# Designing a minibinder for SUS1

The target is the transcription and mRNA export factor SUS1 from Dipodascaceae.

Target sequence: MSSVEEIKVQVHEKLVETGEYDSLQAQLRLKLVESGWFDNVNRLALDKLSTEENPQFDLIAQSLEDQALSLVPDSVKIEMLQKIRKFLDNWTADNSN

Starting binder: SKTLRERLEEIVERFIEEARREMRRRVRRVAEEVEGAGRGERERAMEEVIEIVIDFALERLLSEKIGEVILENS

The predicted pose of the binder on its target:
Amino acid sequence: MSSVEEIKVQVHEKLVETGEYDSLQAQLRLKLVESGWFDNVNRLALDKLSTEENPQFDLIAQSLEDQALSLVPDSVKIEMLQKIRKFLDNWTADNSN
Amino acid sequence: SKTLRERLEEIVERFIEEARREMRRRVRRVAEEVEGAGRGERERAMEEVIEIVIDFALERLLSEKIGEVILENS
Repeated sequence: MSSVEEIKVQVHEKLVETGEYDSLQAQLRLKLVESGWFDNVNRLALDKLSTEENPQFDLIAQSLEDQALSLVPDSVKIEMLQKIRKFLDNWTADNSN
Repeated sequence: SKTLRERLEEIVERFIEEARREMRRRVRRVAEEVEGAGRGERERAMEEVIEIVIDFALERLLSEKIGEVILENS
């Protein structure tokens, strides 16, 4: 129980500490730009501004949150999983268990 | 008793909810800063809000996929 929590926290902290978390985010952003995802999210945001008579930023952000995630291509998700798997495999091998 | 999957999913949800609360705080701060401002300032503020939402979406996606890989290796 606490060991599962410790593993998740340790993995996250290790990714941040090594710079790999930032590297993964940068790679993800690049792939999303290349796929047109940023353009699609911006179009959704501008559409919400133009169609809502009294737009509020927090409501627009809340609406965009789920829509932005639904637009992420499956191929990008698969590439992310592959990169995370490789990191964890290398990390566990380096720990010599 | 809870399964390993259920425990990990609860942990991931806690991380995501914390990130969502921070995202909402950042958005609210931007909205307050441009309250009563002109159209140009509000449009630039919306660009900042979109970036804040993108940051959260990326963080949520990464946390979920990290959780999935941990389950695969357990």

All structures and effects on binding described here are inferred by computation, not measured.

## 1. R20M+A45E+G67V

What does R20M+A45E+G67V do to the starting design?

Result: A large predicted loss. Binder R20 originally forms a salt bridge with target E65, A45 rests on target F57, and G67 has no lasting contact. The variant cannot be placed reliably on the target, so the cause is unclear. The starting design stays.

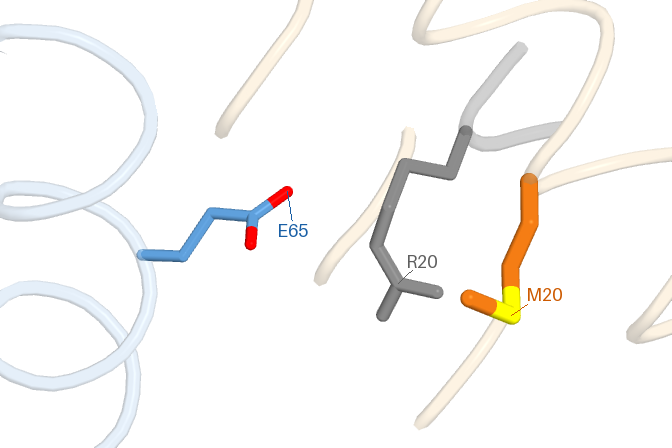
R20M near target E65, with the old side chain gray, the new one orange and the target residue blue. Only one of the repeated predictions is pictured each time, with dashes for its possible hydrogen bonds; the discussion ignores those that don't recur across predictions.

## 2. V49I

How does V49I compare with the start?

Result: Predicted binding is essentially unchanged. Either side chain lies against target F57, so the extra carbon finds no new partner, while binder A45 loses its F57 contact. V49 is kept.

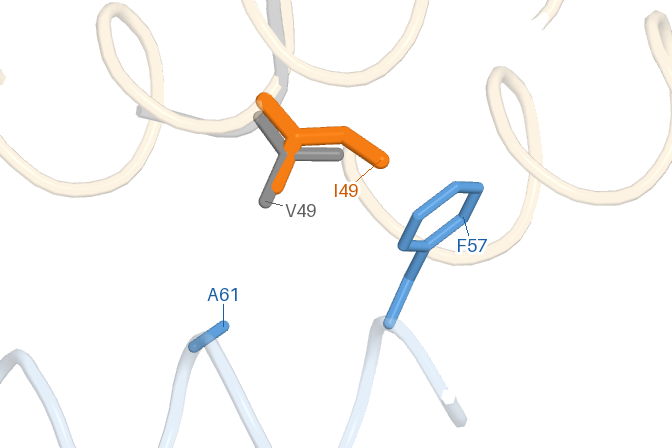
V49I beside target F57 and A61.

## 3. M46Y+E51A+F56E

What follows from M46Y+E51A+F56E?

Result: The design ties in silico and is set aside. Y46 keeps target L49 and F57 but loses I60, A51 gives up the salt bridge to target R29, and E56 only grazes target E65. New contacts, including a salt bridge from binder R20 to target D66, may compensate.

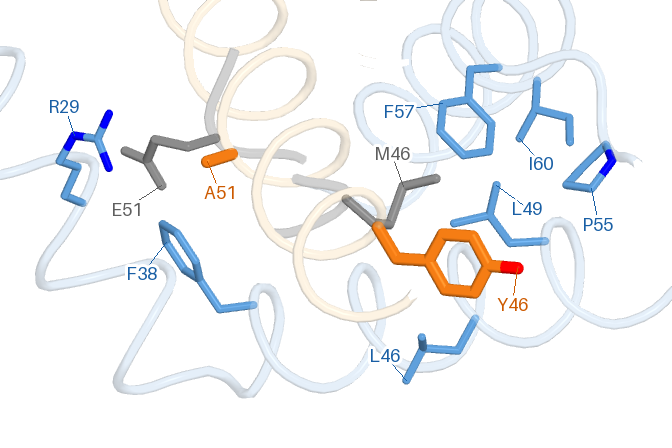
M46Y and E51A with target residues including R29, L49, F57 and I60.

## 4. V69I

How does V69I affect binding?

Result: It is predicted to weaken binding, so V69 stays. Isoleucine adds target L81 to valine's contacts with I84, R85 and L88. Other contacts rearrange, with binder K65 leaving target K77 and binder I70 leaving target V11. The extra bulk may disturb how this end of the helix sits.

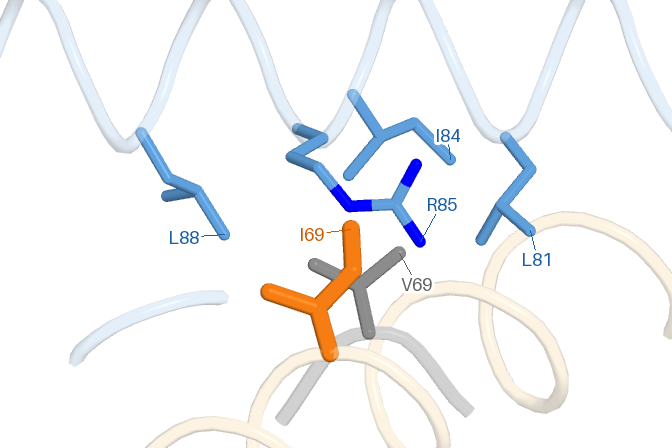
V69I among target L81, I84, R85 and L88.

## 5. R14Y

What happens with R14Y?

Result: There is no appreciable predicted change. The salt bridge to target E5 disappears and tyrosine finds no stable partner, suggesting that this ion pair contributes little here. The change is not adopted.

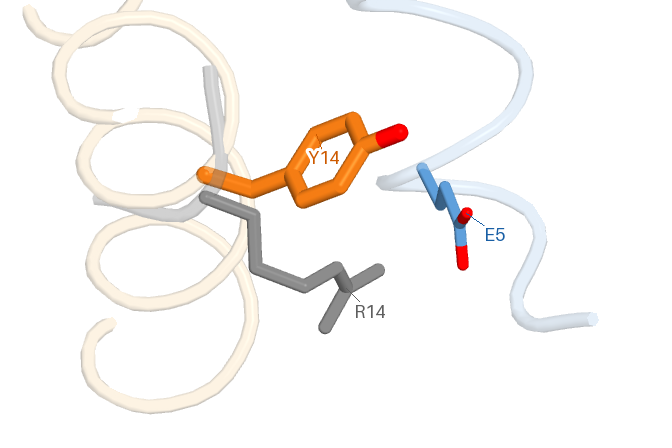
R14Y near target E5.

## 6. L8V+V12T

How does L8V+V12T fare?

Result: It matches the start in silico and is not kept. Binder L8 lies against target V4 and K8, whereas the shorter valine only brushes V4. T12 makes fuller contact with target K8 than V12 does, perhaps offsetting that.

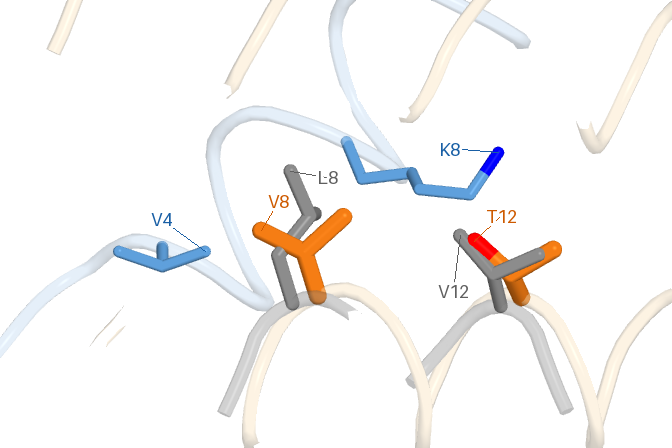
L8V and V12T beside target V4 and K8.

## 7. R7E+V12T+V49L

What is the effect of R7E+V12T+V49L?

Result: Predicted binding stays level. E7 hydrogen-bonds to target S2 and settles against V4, which arginine hardly reaches. T12 skims target K8 and L49 meets target F57, much as the valines do. The added contacts bring no evident benefit, and the start remains the best design so far.

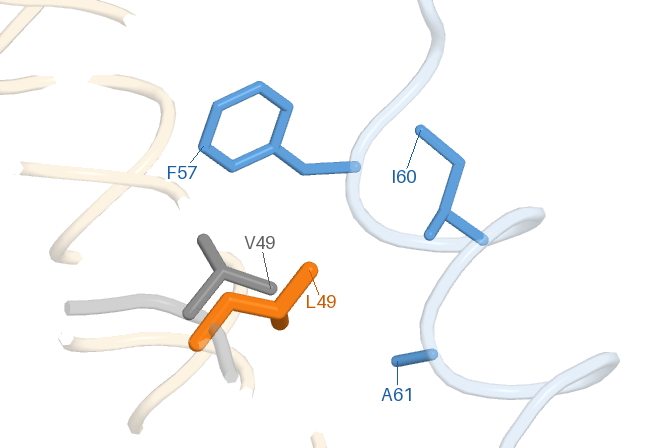
V49L beside target F57, I60 and A61.

## 8. S1M+A45G+L62I

What does S1M+A45G+L62I do?

Result: It is predicted to improve binding greatly and becomes the best design so far. The binder shifts on the target. Position 62 keeps target Y21 but trades L24, Q25 and M80 for L15 and I84. G45 nearly lets go of target F57, and position 1 still has no stable contact. Binder F15 now engages target V4 and E5, and binder E43 reaches target L46, while binder L4 and I11 lose contacts.

Isoleucine's branching near the backbone, the room freed by glycine, or both may favor this seating, but no change is tested alone.

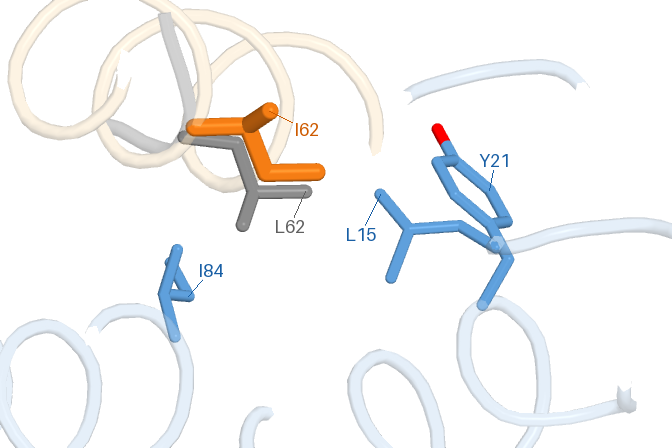
L62I with target L15, Y21 and I84, the old binder superimposed on the new pose.

## 9. F15W

With those three changes in place, how does F15W perform?

Result: It is about even in silico. Tryptophan covers the same target V4, E5 and K8 and adds a hydrogen bond to E5. Either aromatic ring appears sufficient, and F15 stays.

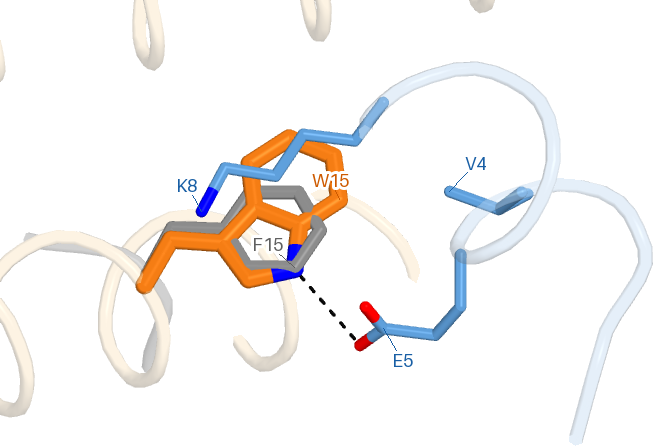
F15W against target V4, E5 and K8.

## 10. A57I

What comes of A57I?

Result: A predicted gain, which is carried forward. Alanine scarcely reaches target L28 and L69, while isoleucine sits against both. With no contact changes elsewhere, filling this hydrophobic gap is the likely reason.

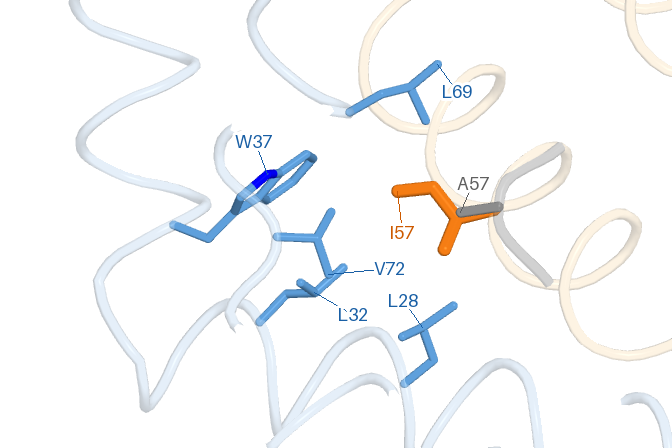
A57I among target L28, L32, W37, L69 and V72.

## 11. F15E

How does F15E compare with the best design so far?

Result: It underperforms in silico and is dropped. Glutamate keeps target K8 and forms a salt bridge with it, but loses V4 and E5. Since phenylalanine and tryptophan perform alike, broad aromatic coverage probably matters more here than an ion pair.

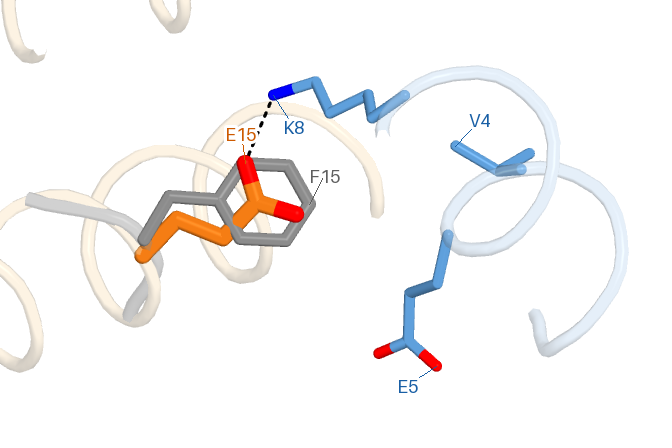
F15E near target V4, E5 and K8.

## 12. R24E+A31V+E72A

What happens with R24E+A31V+E72A?

Result: The combination is predicted to impair binding and is discarded. E24 puts a negative charge near target E65, which arginine only brushes, and A72 removes a salt bridge to target R85. V31 touches target D58 as well as F57, but binder R28 loses its salt bridge to D58. Poorer charge pairing is a plausible cause, though the changes cannot be separated.

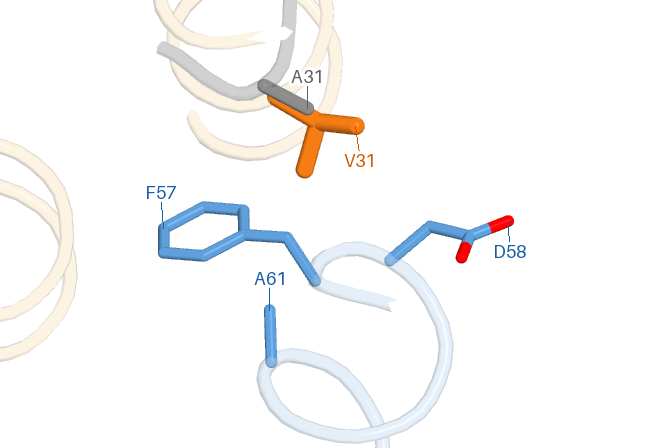
A31V beside target F57, D58 and A61.

## 13. E43A+I62Y

How does E43A+I62Y affect binding?

Result: It is predicted to weaken binding sharply, and neither change is kept. A43 loses target L46, while Y62 keeps target Y21 but exchanges L15 and I84 for L24 and M80. The binder moves, taking its F15 off target V4 and E5 and its I50 off target W37. Several contacts resemble those of the starting design. Tyrosine may not fit where isoleucine does, although E43A could also contribute.

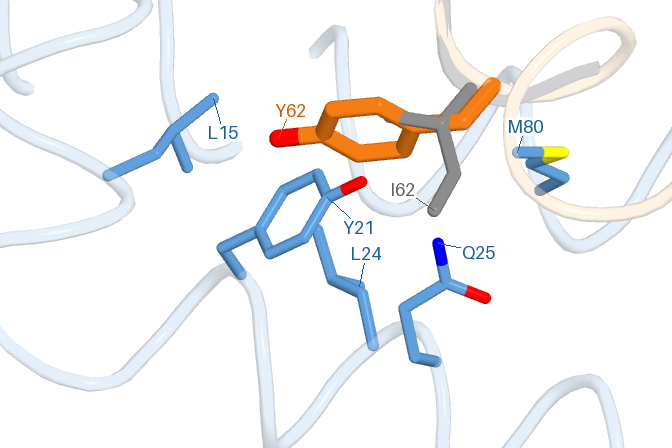
I62Y with target L15, Y21, L24, Q25 and M80, the old binder superimposed on the new pose.

## 14. E43Y+M46I+L61V

What follows from E43Y+M46I+L61V?

Result: A predicted loss, so the best design so far stands. Y43 touches target L49 in addition to L46, I46 loses target A45, and V61 switches from target L81 to L28. The pose shifts, again costing binder F15 its contacts with target V4 and E5, and binder I50 its contact with target W37. That rearrangement may explain the loss, but its trigger is unresolved.

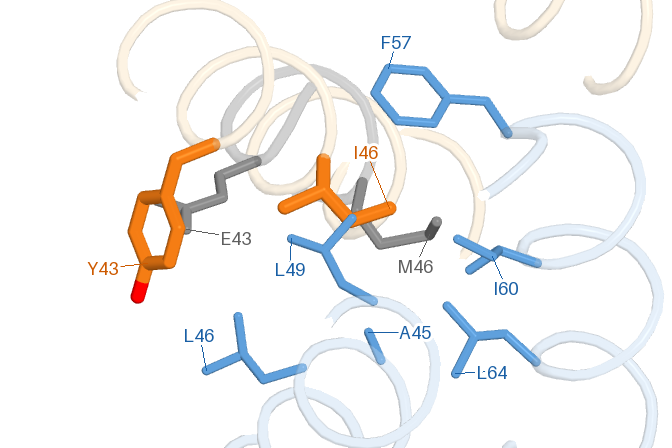
M46I and E43Y with target A45, L46, L49, F57, I60 and L64.

## 15. R42M+K65E

How does R42M+K65E fare?

Result: It outperforms the best design so far in silico, and both changes are kept. M42 lies against target L49 and F57, which arginine only skims. Binder E65 retains lysine's contacts with target L81, I84, R85 and L88, and replaces a like-charge encounter with R85 by a salt bridge. Either change could account for the gain, which comes despite a lost salt bridge between binder R28 and target D58.

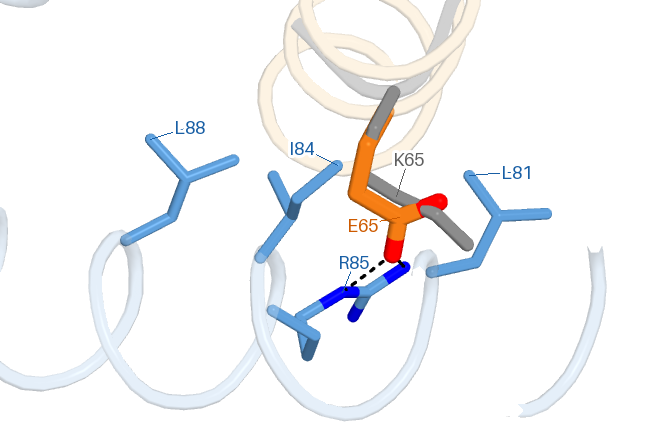
K65E among target L81, I84, R85 and L88.

## 16. E43D

What is the effect of E43D?

Result: Predicted binding is about the same, and E43 stays. Both acids touch target L46. Binder R39 gains contact with target L49 and hydrogen bonds to S50 and the L46 backbone, without apparent benefit.

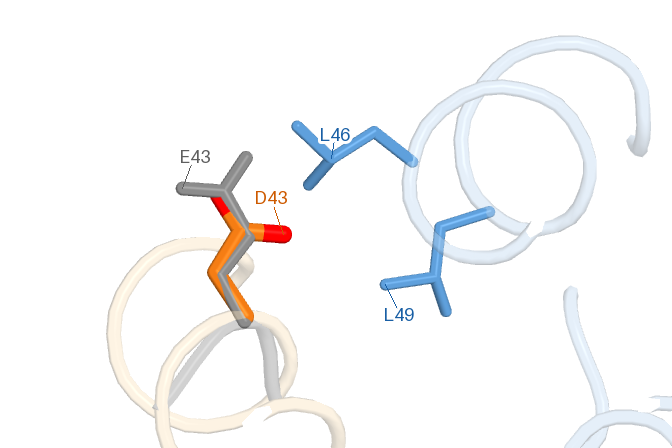
E43D beside target L46 and L49.

## What the predictions favor

The best design overall comes from design 15. It carries S1M+R42M+A45G+A57I+L62I+K65E and far outperforms the start in silico.

Final binder: MKTLRERLEEIVERFIEEARREMRRRVRRVAEEVEGAGRGEMERGMEEVIEIVIDFILERLISEEIGEVILENS

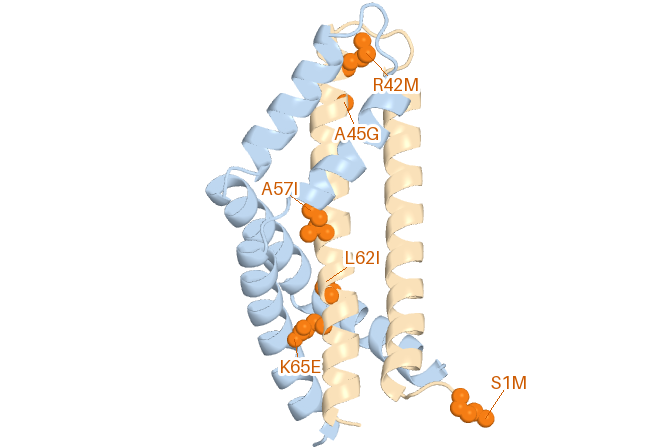
The final complex, with the target pale blue, the binder pale orange and side chains that differ from the start as orange spheres.

The predictions favor a long hydrophobic face on the binder's second helix. Binder M42 and M46 cover target L49 and F57, binder I50 and I54 meet target W37 and F38, and binder I62 fits against target L15, Y21 and I84. Binder I57, reaching target L28 and L69, is the only gain shown by a single change. On the first helix, an aromatic residue at position 15 is favored over target V4, E5 and K8. Acids at binder positions 65 and 72 pair with target R85, although their support comes from combined changes.

The predictions argue against glutamate at binder position 15 and isoleucine at 69. Less certainly, they disfavor tyrosine at 62, an acid at 24 near target E65, and combinations that pull binder F15 and I50 from their partners. Extra bulk appears useful where it fills a hydrophobic gap and leaves the surrounding contacts intact.